User: One arginine on the target is met by both interface helices of a 94-residue minibinder. The target is an RNHCP domain-containing protein from Streptosporangiales, possibly a single domain.

Target: MPRRTHLVCLPCRAAFKHDPFPQREHRCPRCGGPMVDAGPQLAVPPRRDRAGWRVLAGVLRAGVTFHPRCGCCNDGPGYRPRTPREFRRWDGP

Starting binder: SAAYRRIRFLFERLIRLLEKDPKAFESKEVKRLLRELARILRKEGFRDDARFLLNIIEKARKGLSERERKRGLRKVKFAYFFVEEDFKERKASQ

Predicted starting complex, target first:
Amino acid sequence: MPRRTHLVCLPCRAAFKHDPFPQREHRCPRCGGPMVDAGPQLAVPPRRDRAGWRVLAGVLRAGVTFHPRCGCCNDGPGYRPRTPREFRRWDGP
Amino acid sequence: SAAYRRIRFLFERLIRLLEKDPKAFESKEVKRLLRELARILRKEGFRDDARFLLNIIEKARKGLSERERKRGLRKVKFAYFFVEEDFKERKASQ
């Protein structure tokens, strides 16, 4: 069964869980801005972690999301690169 | 700043070429752009980004798969985003 996804609002540094495969645009309930479907496998940074959110913003803008490659591979804890060096080393999608 | 404007120009040209043709990672023009961009980035204190760009040249010499080209373009875009953010922070600190 697919896990709920994270819809992320980058300006607010907030994430909202949503049923998988959102069928239309969802707006941030705090600021009204557009949100990004970042995927169920994202380890959402704490809101106070500005550096972590900056890395996440770069990752998402580069076109990388945290969706499973197959439905059977999604049992581990959430993940994100925490630093630019981690992203450079990461052999992700 | 003049350094930032040059860096932006080089990154945007590089990304445009790679989006149009991912096989351009192996071209002489992309190699030249990567070297020049790495040189300026090192001077401006972005050593890790400069090293990353030079490593692309070495990987491309051996040949890149389609997956490696897609990943490489994403990482170039990430480097550009982070360099831009750092320059914004430098201006905010003045």

Model: That is target Arg88, facing binder helices 4 and 5. Every structure and binding outcome here is a prediction, with no measured affinity behind it.

User: Does the binder substitution p.Phe52Ile make the association less stable?

Model: Yes, predicted stability falls. Phe52 in helix 4 rests against target Arg88, and isoleucine may cover it less well here, though the mutant has no reliable pose.

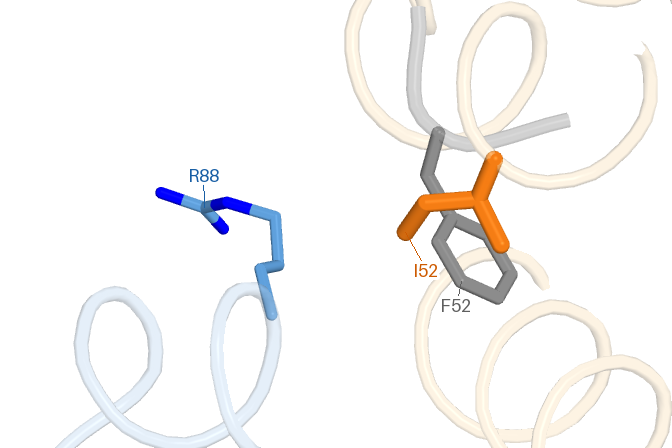
p.Phe52Ile beside target Arg88, with the old side chain gray, the new one orange and target residues blue. The close-ups each come from a single predicted structure, whose polar contacts are dashed; the text counts only contacts that most of the models share.

User: Tighter or looser binding after p.Lys75Trp/p.Phe78Met?

Model: Looser, as modelled. In helix 5, Lys75 hydrogen-bonds to the backbone of target Arg88 and Trp90, while Phe78 sits against target Val55, Gly58, Val59, Pro84 and Phe87. Either loss could matter, and the new contacts are uncertain.

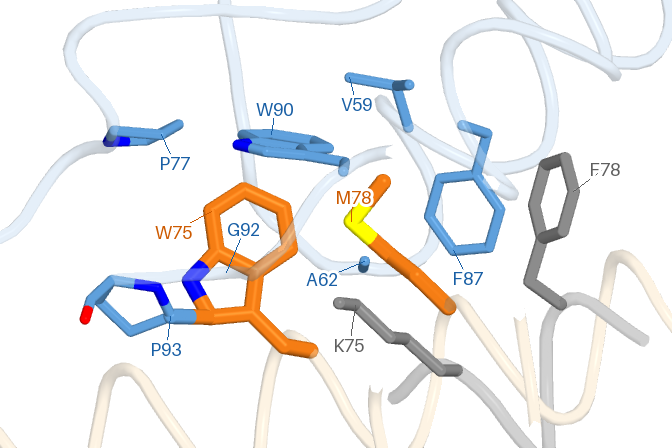
p.Lys75Trp/p.Phe78Met near target Val59, Phe87 and Trp90.

User: Any binding penalty from p.Lys77Phe/p.Phe81Asn?

Model: Probably, the prediction suggests. Lys77 touches target Ala62, and Phe81 covers target Ala57, Gly58 and Arg61. Small, polar asparagine may leave that surface exposed, but the pose is unresolved.

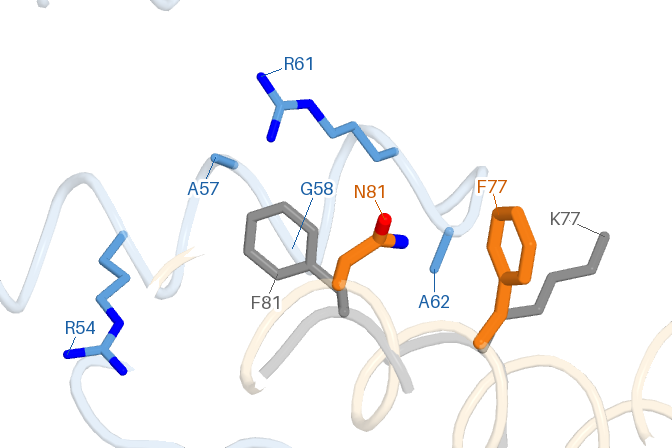
p.Lys77Phe/p.Phe81Asn near target Gly58, Arg61 and Ala62.

User: Does p.Arg67Glu/p.Phe78Leu bind more tightly or more loosely than the current lead?

Model: More loosely, by prediction. Reversing Arg67's charge should ease repulsion from target Arg69, but leucine may fill Phe78's hydrophobic site poorly. No dependable structure settles it.

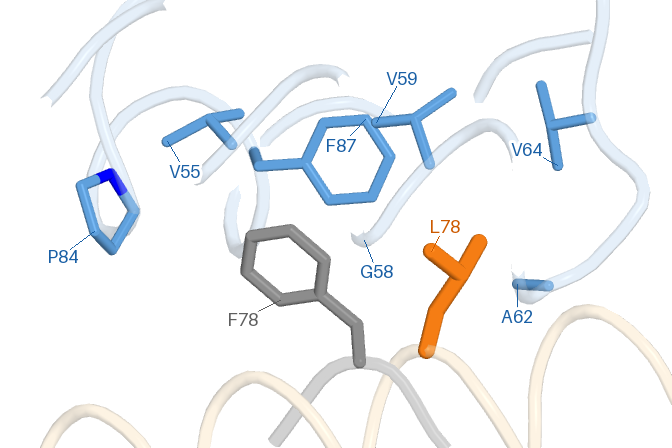
p.Phe78Leu among target Val55, Val59 and Phe87.

User: Does p.Phe78Met/p.Phe82Glu reduce affinity?

Model: Yes, it reduces predicted affinity. Phe82 lies against target Arg54 and Pro84, so neighboring rings give way to a flexible chain and a charge. Lost packing is plausible, although the mutant cannot be placed with confidence.

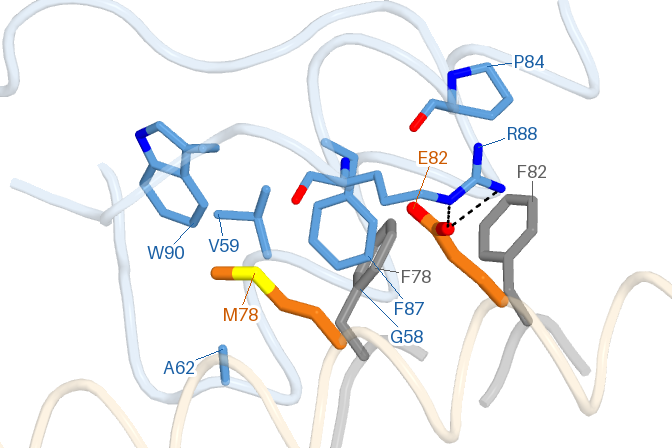
p.Phe78Met/p.Phe82Glu near target Val59, Pro84 and Phe87.

User: Is the association less stable with p.Asp49Tyr/p.Glu89Asp?

Model: Yes, the modelled association weakens. Asp49 forms a salt bridge with target Arg88, and Glu89 with target Arg54. Tyrosine removes one charge and aspartate shortens the other's reach, leaving no clear pose.

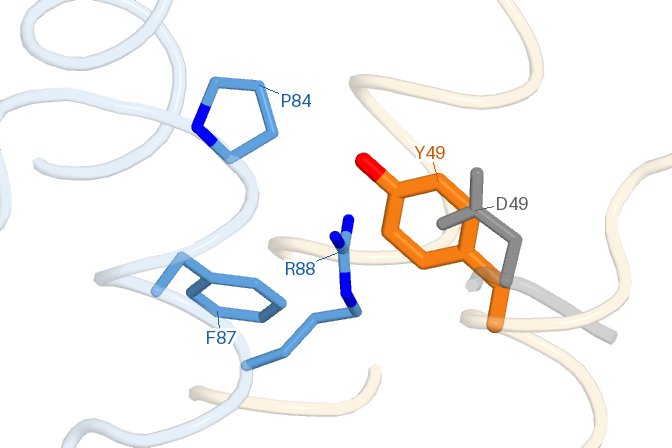
p.Asp49Tyr near target Pro84, Phe87 and Arg88.

User: Tighter or looser with p.Phe78Ser/p.Phe82Tyr?

Model: Looser, in the prediction. Tyrosine keeps a ring beside target Arg54 and Pro84, whereas serine would leave Phe78's site largely empty. Serine is the likelier cause, though no trustworthy pose confirms that.

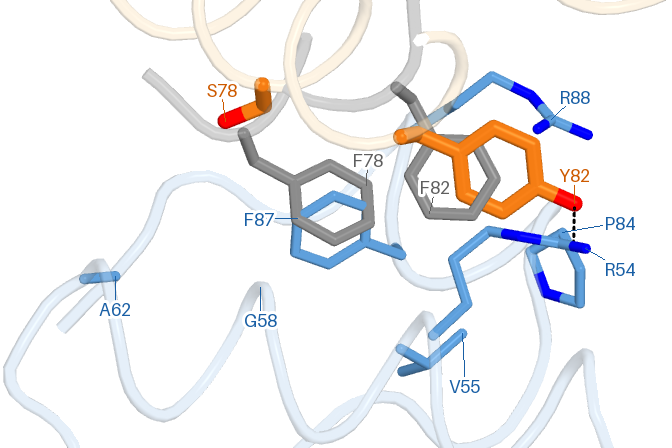
p.Phe78Ser/p.Phe82Tyr near target Arg54, Val55 and Phe87.

User: Is there a penalty for p.Glu89Met?

Model: Yes, a predicted penalty. Neutral methionine cannot keep the salt bridge to target Arg54. Its placement is uncertain, but this lone substitution suggests that the charge matters.

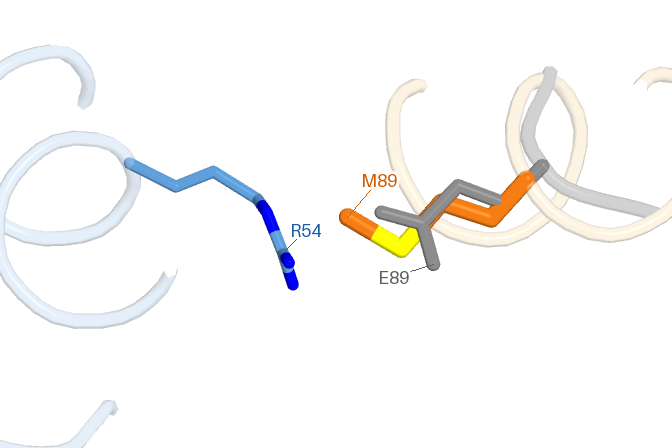
p.Glu89Met beside target Arg54, overlaid on the current lead's pose.

User: How does p.Arg71Gln/p.Lys77Asp compare with the current lead?

Model: It is expected to bind more loosely. Glutamine gives up Arg71's salt bridge to target Asp91, and aspartate has less chain than Lys77 to lay against target Ala62. Where either settles is unclear.

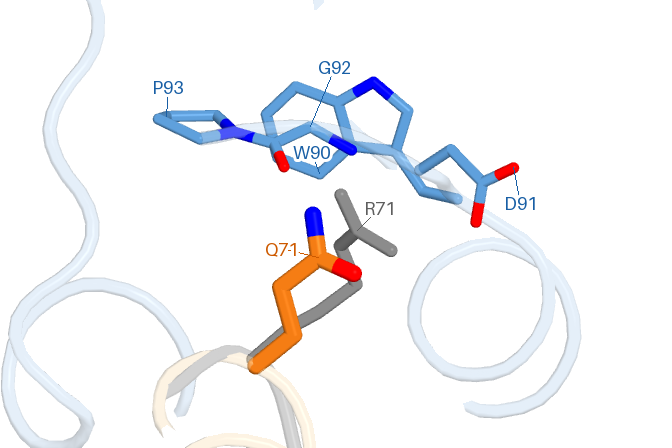
p.Arg71Gln near target Asp91, overlaid on the current lead's pose.

User: Does p.Lys75Asp/p.Phe81Gln lower affinity?

Model: Yes, computed affinity drops. Aspartate cannot donate Lys75's hydrogen bonds to the target backbone, and glutamine removes the ring over target Gly58. No credible pose emerges, so the starting design remains the current lead.

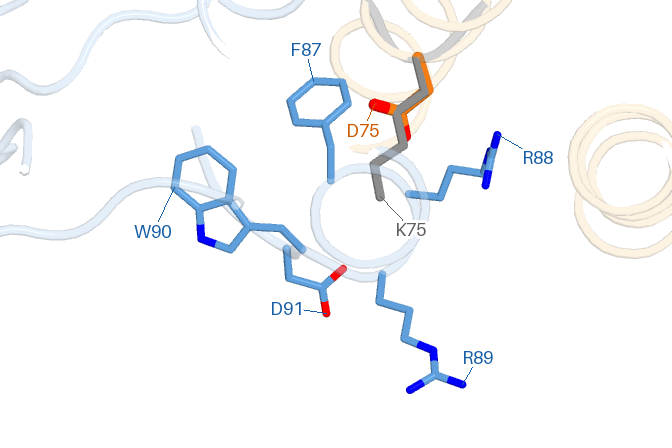
p.Lys75Asp near target Arg88 and Trp90, overlaid on the current lead's pose.

User: Does p.Phe81Tyr destabilize the association?

Model: No, it is predicted to become far more stable, and this mutant becomes the current lead. The ring shifts from target Ala57, Gly58 and Arg61 to Arg61 and Ala62. Binder Arg71 and Lys75 gain hydrogen bonds to the backbone of target Asp91 and Gly92, respectively. Binder Arg74 trades its contacts with target Ala62 and Pro93 for a salt bridge to Asp91. The new hydroxyl shows no hydrogen bond to the target, so the gain may come from this reseating of helix 5.

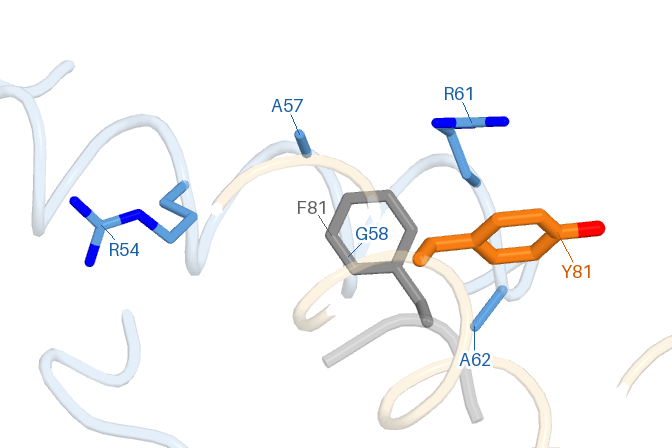
p.Phe81Tyr near target Gly58, Arg61 and Ala62.

User: Tighter or looser after p.Lys75Ser/p.Glu85Trp?

Model: Far looser, as computed. Serine loses Lys75's hydrogen bonds to the backbone of target Arg88 and Gly92, and only grazes the loop at target residues 91 to 93. Tryptophan still touches target Arg54 and Ala57 but forfeits Glu85's salt bridge to Arg61. Both losses could contribute.

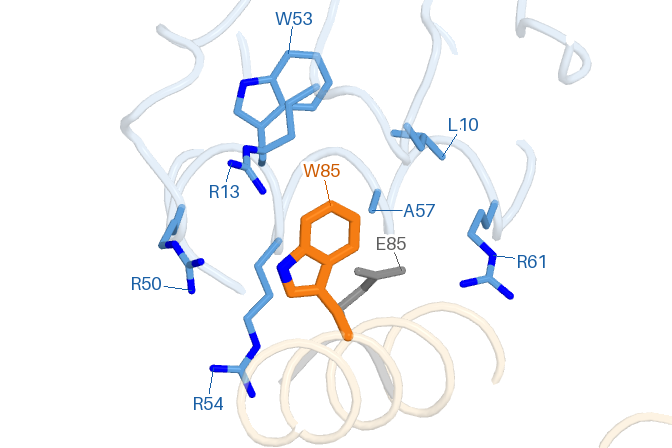
p.Glu85Trp near target Arg54, Ala57 and Arg61.

User: Any penalty from p.Arg71Val/p.Phe78Lys?

Model: Yes, a large predicted one. Valine cannot reproduce Arg71's side-chain bonding at target Asp91, and lysine brings a charge to Phe78's hydrophobic site. Both seem costly, though the geometry is uncertain.

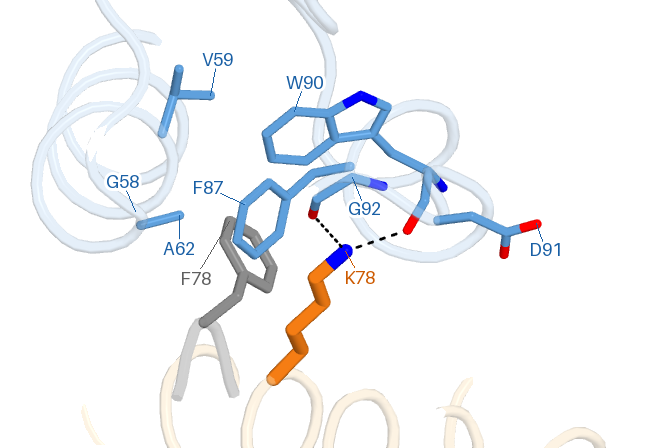
p.Phe78Lys near target Gly58, Val59 and Phe87.

User: Does p.Asn55Asp/p.Phe82Tyr bind more tightly or more loosely than the current lead?

Model: More tightly, by prediction, so both substitutions carry forward. Tyr82 keeps the packing against target Arg54, Val55 and Pro84 and adds a hydrogen bond to Arg54. Binder residue 55, in helix 4, makes no lasting contact before or after, though its new charge may suit this arginine-rich surface. Neither can take sole credit.

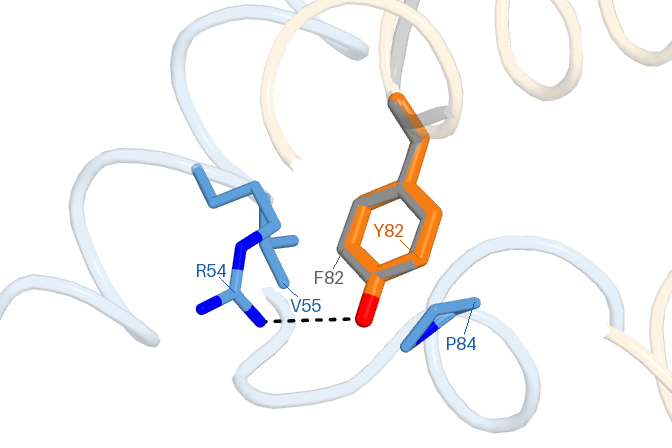
p.Phe82Tyr beside target Arg54, Val55 and Pro84.

User: Does p.Arg51Glu/p.Phe52Ile reduce affinity?

Model: No, it raises predicted affinity, making this the current lead. Arg51 sat near the like-charged target Arg85, whereas Glu51 forms a salt bridge with target Arg88, which Ile52 still touches. Binder Asp55 now pairs with Arg88 too, and binder Asp48 meets target Pro84 and Arg85. Meanwhile, binder Asp49 loses its bridge, and binder Arg71 and Arg74 lose bonds to target Asp91. Isoleucine alone did worse earlier, so the charge reversal plausibly drives the gain, though the background has also changed.

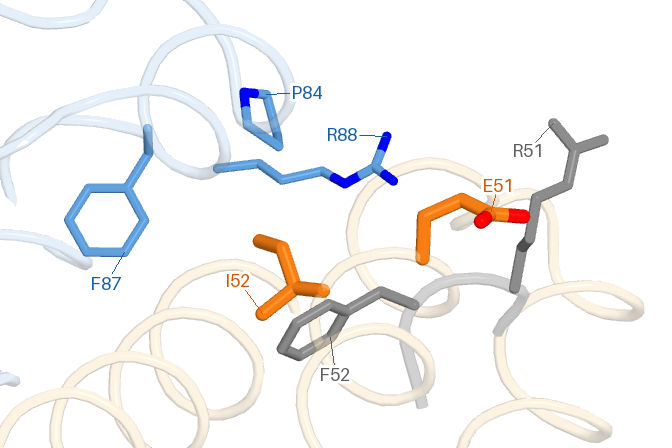
p.Arg51Glu/p.Phe52Ile near target Pro84, Phe87 and Arg88.

User: Does p.Tyr82Leu/p.Glu84Ala make the association less stable?

Model: Yes, far less stable in the prediction. Leucine removes the ring against target Arg54, Val55 and Pro84, and alanine removes Glu84's salt bridge to target Arg61. With no convincing pose, their shares are unknown.

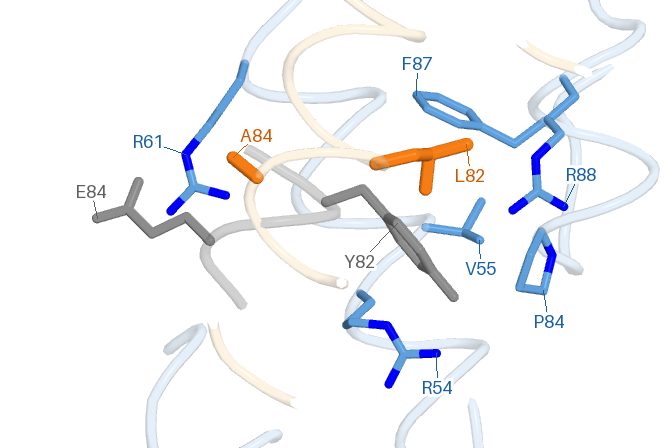
p.Tyr82Leu/p.Glu84Ala near target Arg54, Arg61 and Pro84.

User: Which design is best overall?

Model: The one carrying p.Arg51Glu/p.Phe52Ile/p.Asn55Asp/p.Phe81Tyr/p.Phe82Tyr. It has a confidently modelled interface and is predicted to bind far better than the start.

Final binder: SAAYRRIRFLFERLIRLLEKDPKAFESKEVKRLLRELARILRKEGFRDDAEILLDIIEKARKGLSERERKRGLRKVKFAYYYVEEDFKERKASQ

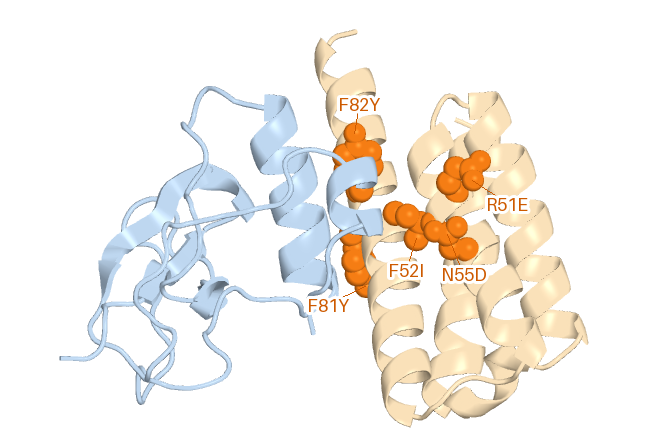
The final complex, with the target pale blue, the binder pale orange and substituted side chains as orange spheres.

User: What does this target want from a binder?

Model: The predictions favor an aromatic center ringed by complementary charges. Binder Phe78 covers the hydrophobic patch around target Val55, Gly58, Val59, Pro84 and Phe87. Every mutant replacing it does worse, although it is never changed alone. Tyrosines at binder 81 and 82 flank it, with the clearest evidence for Tyr81.

Around these, the target's arginines favor acidic binder residues: Glu51 and Asp55 for Arg88, Asp48 for Arg85, Glu84 and Glu85 for Arg61, and Asp86 and Glu89 for Arg54. The stretch from target Arg88 to Pro93 suits long, basic side chains at binder 71, 74 and 75, which reach Asp91 and the backbone.

The predictions argue against replacing the central rings with nonaromatic side chains, shortening binder 71 or 75, and neutralizing the acids that face target Arg54 and Arg61.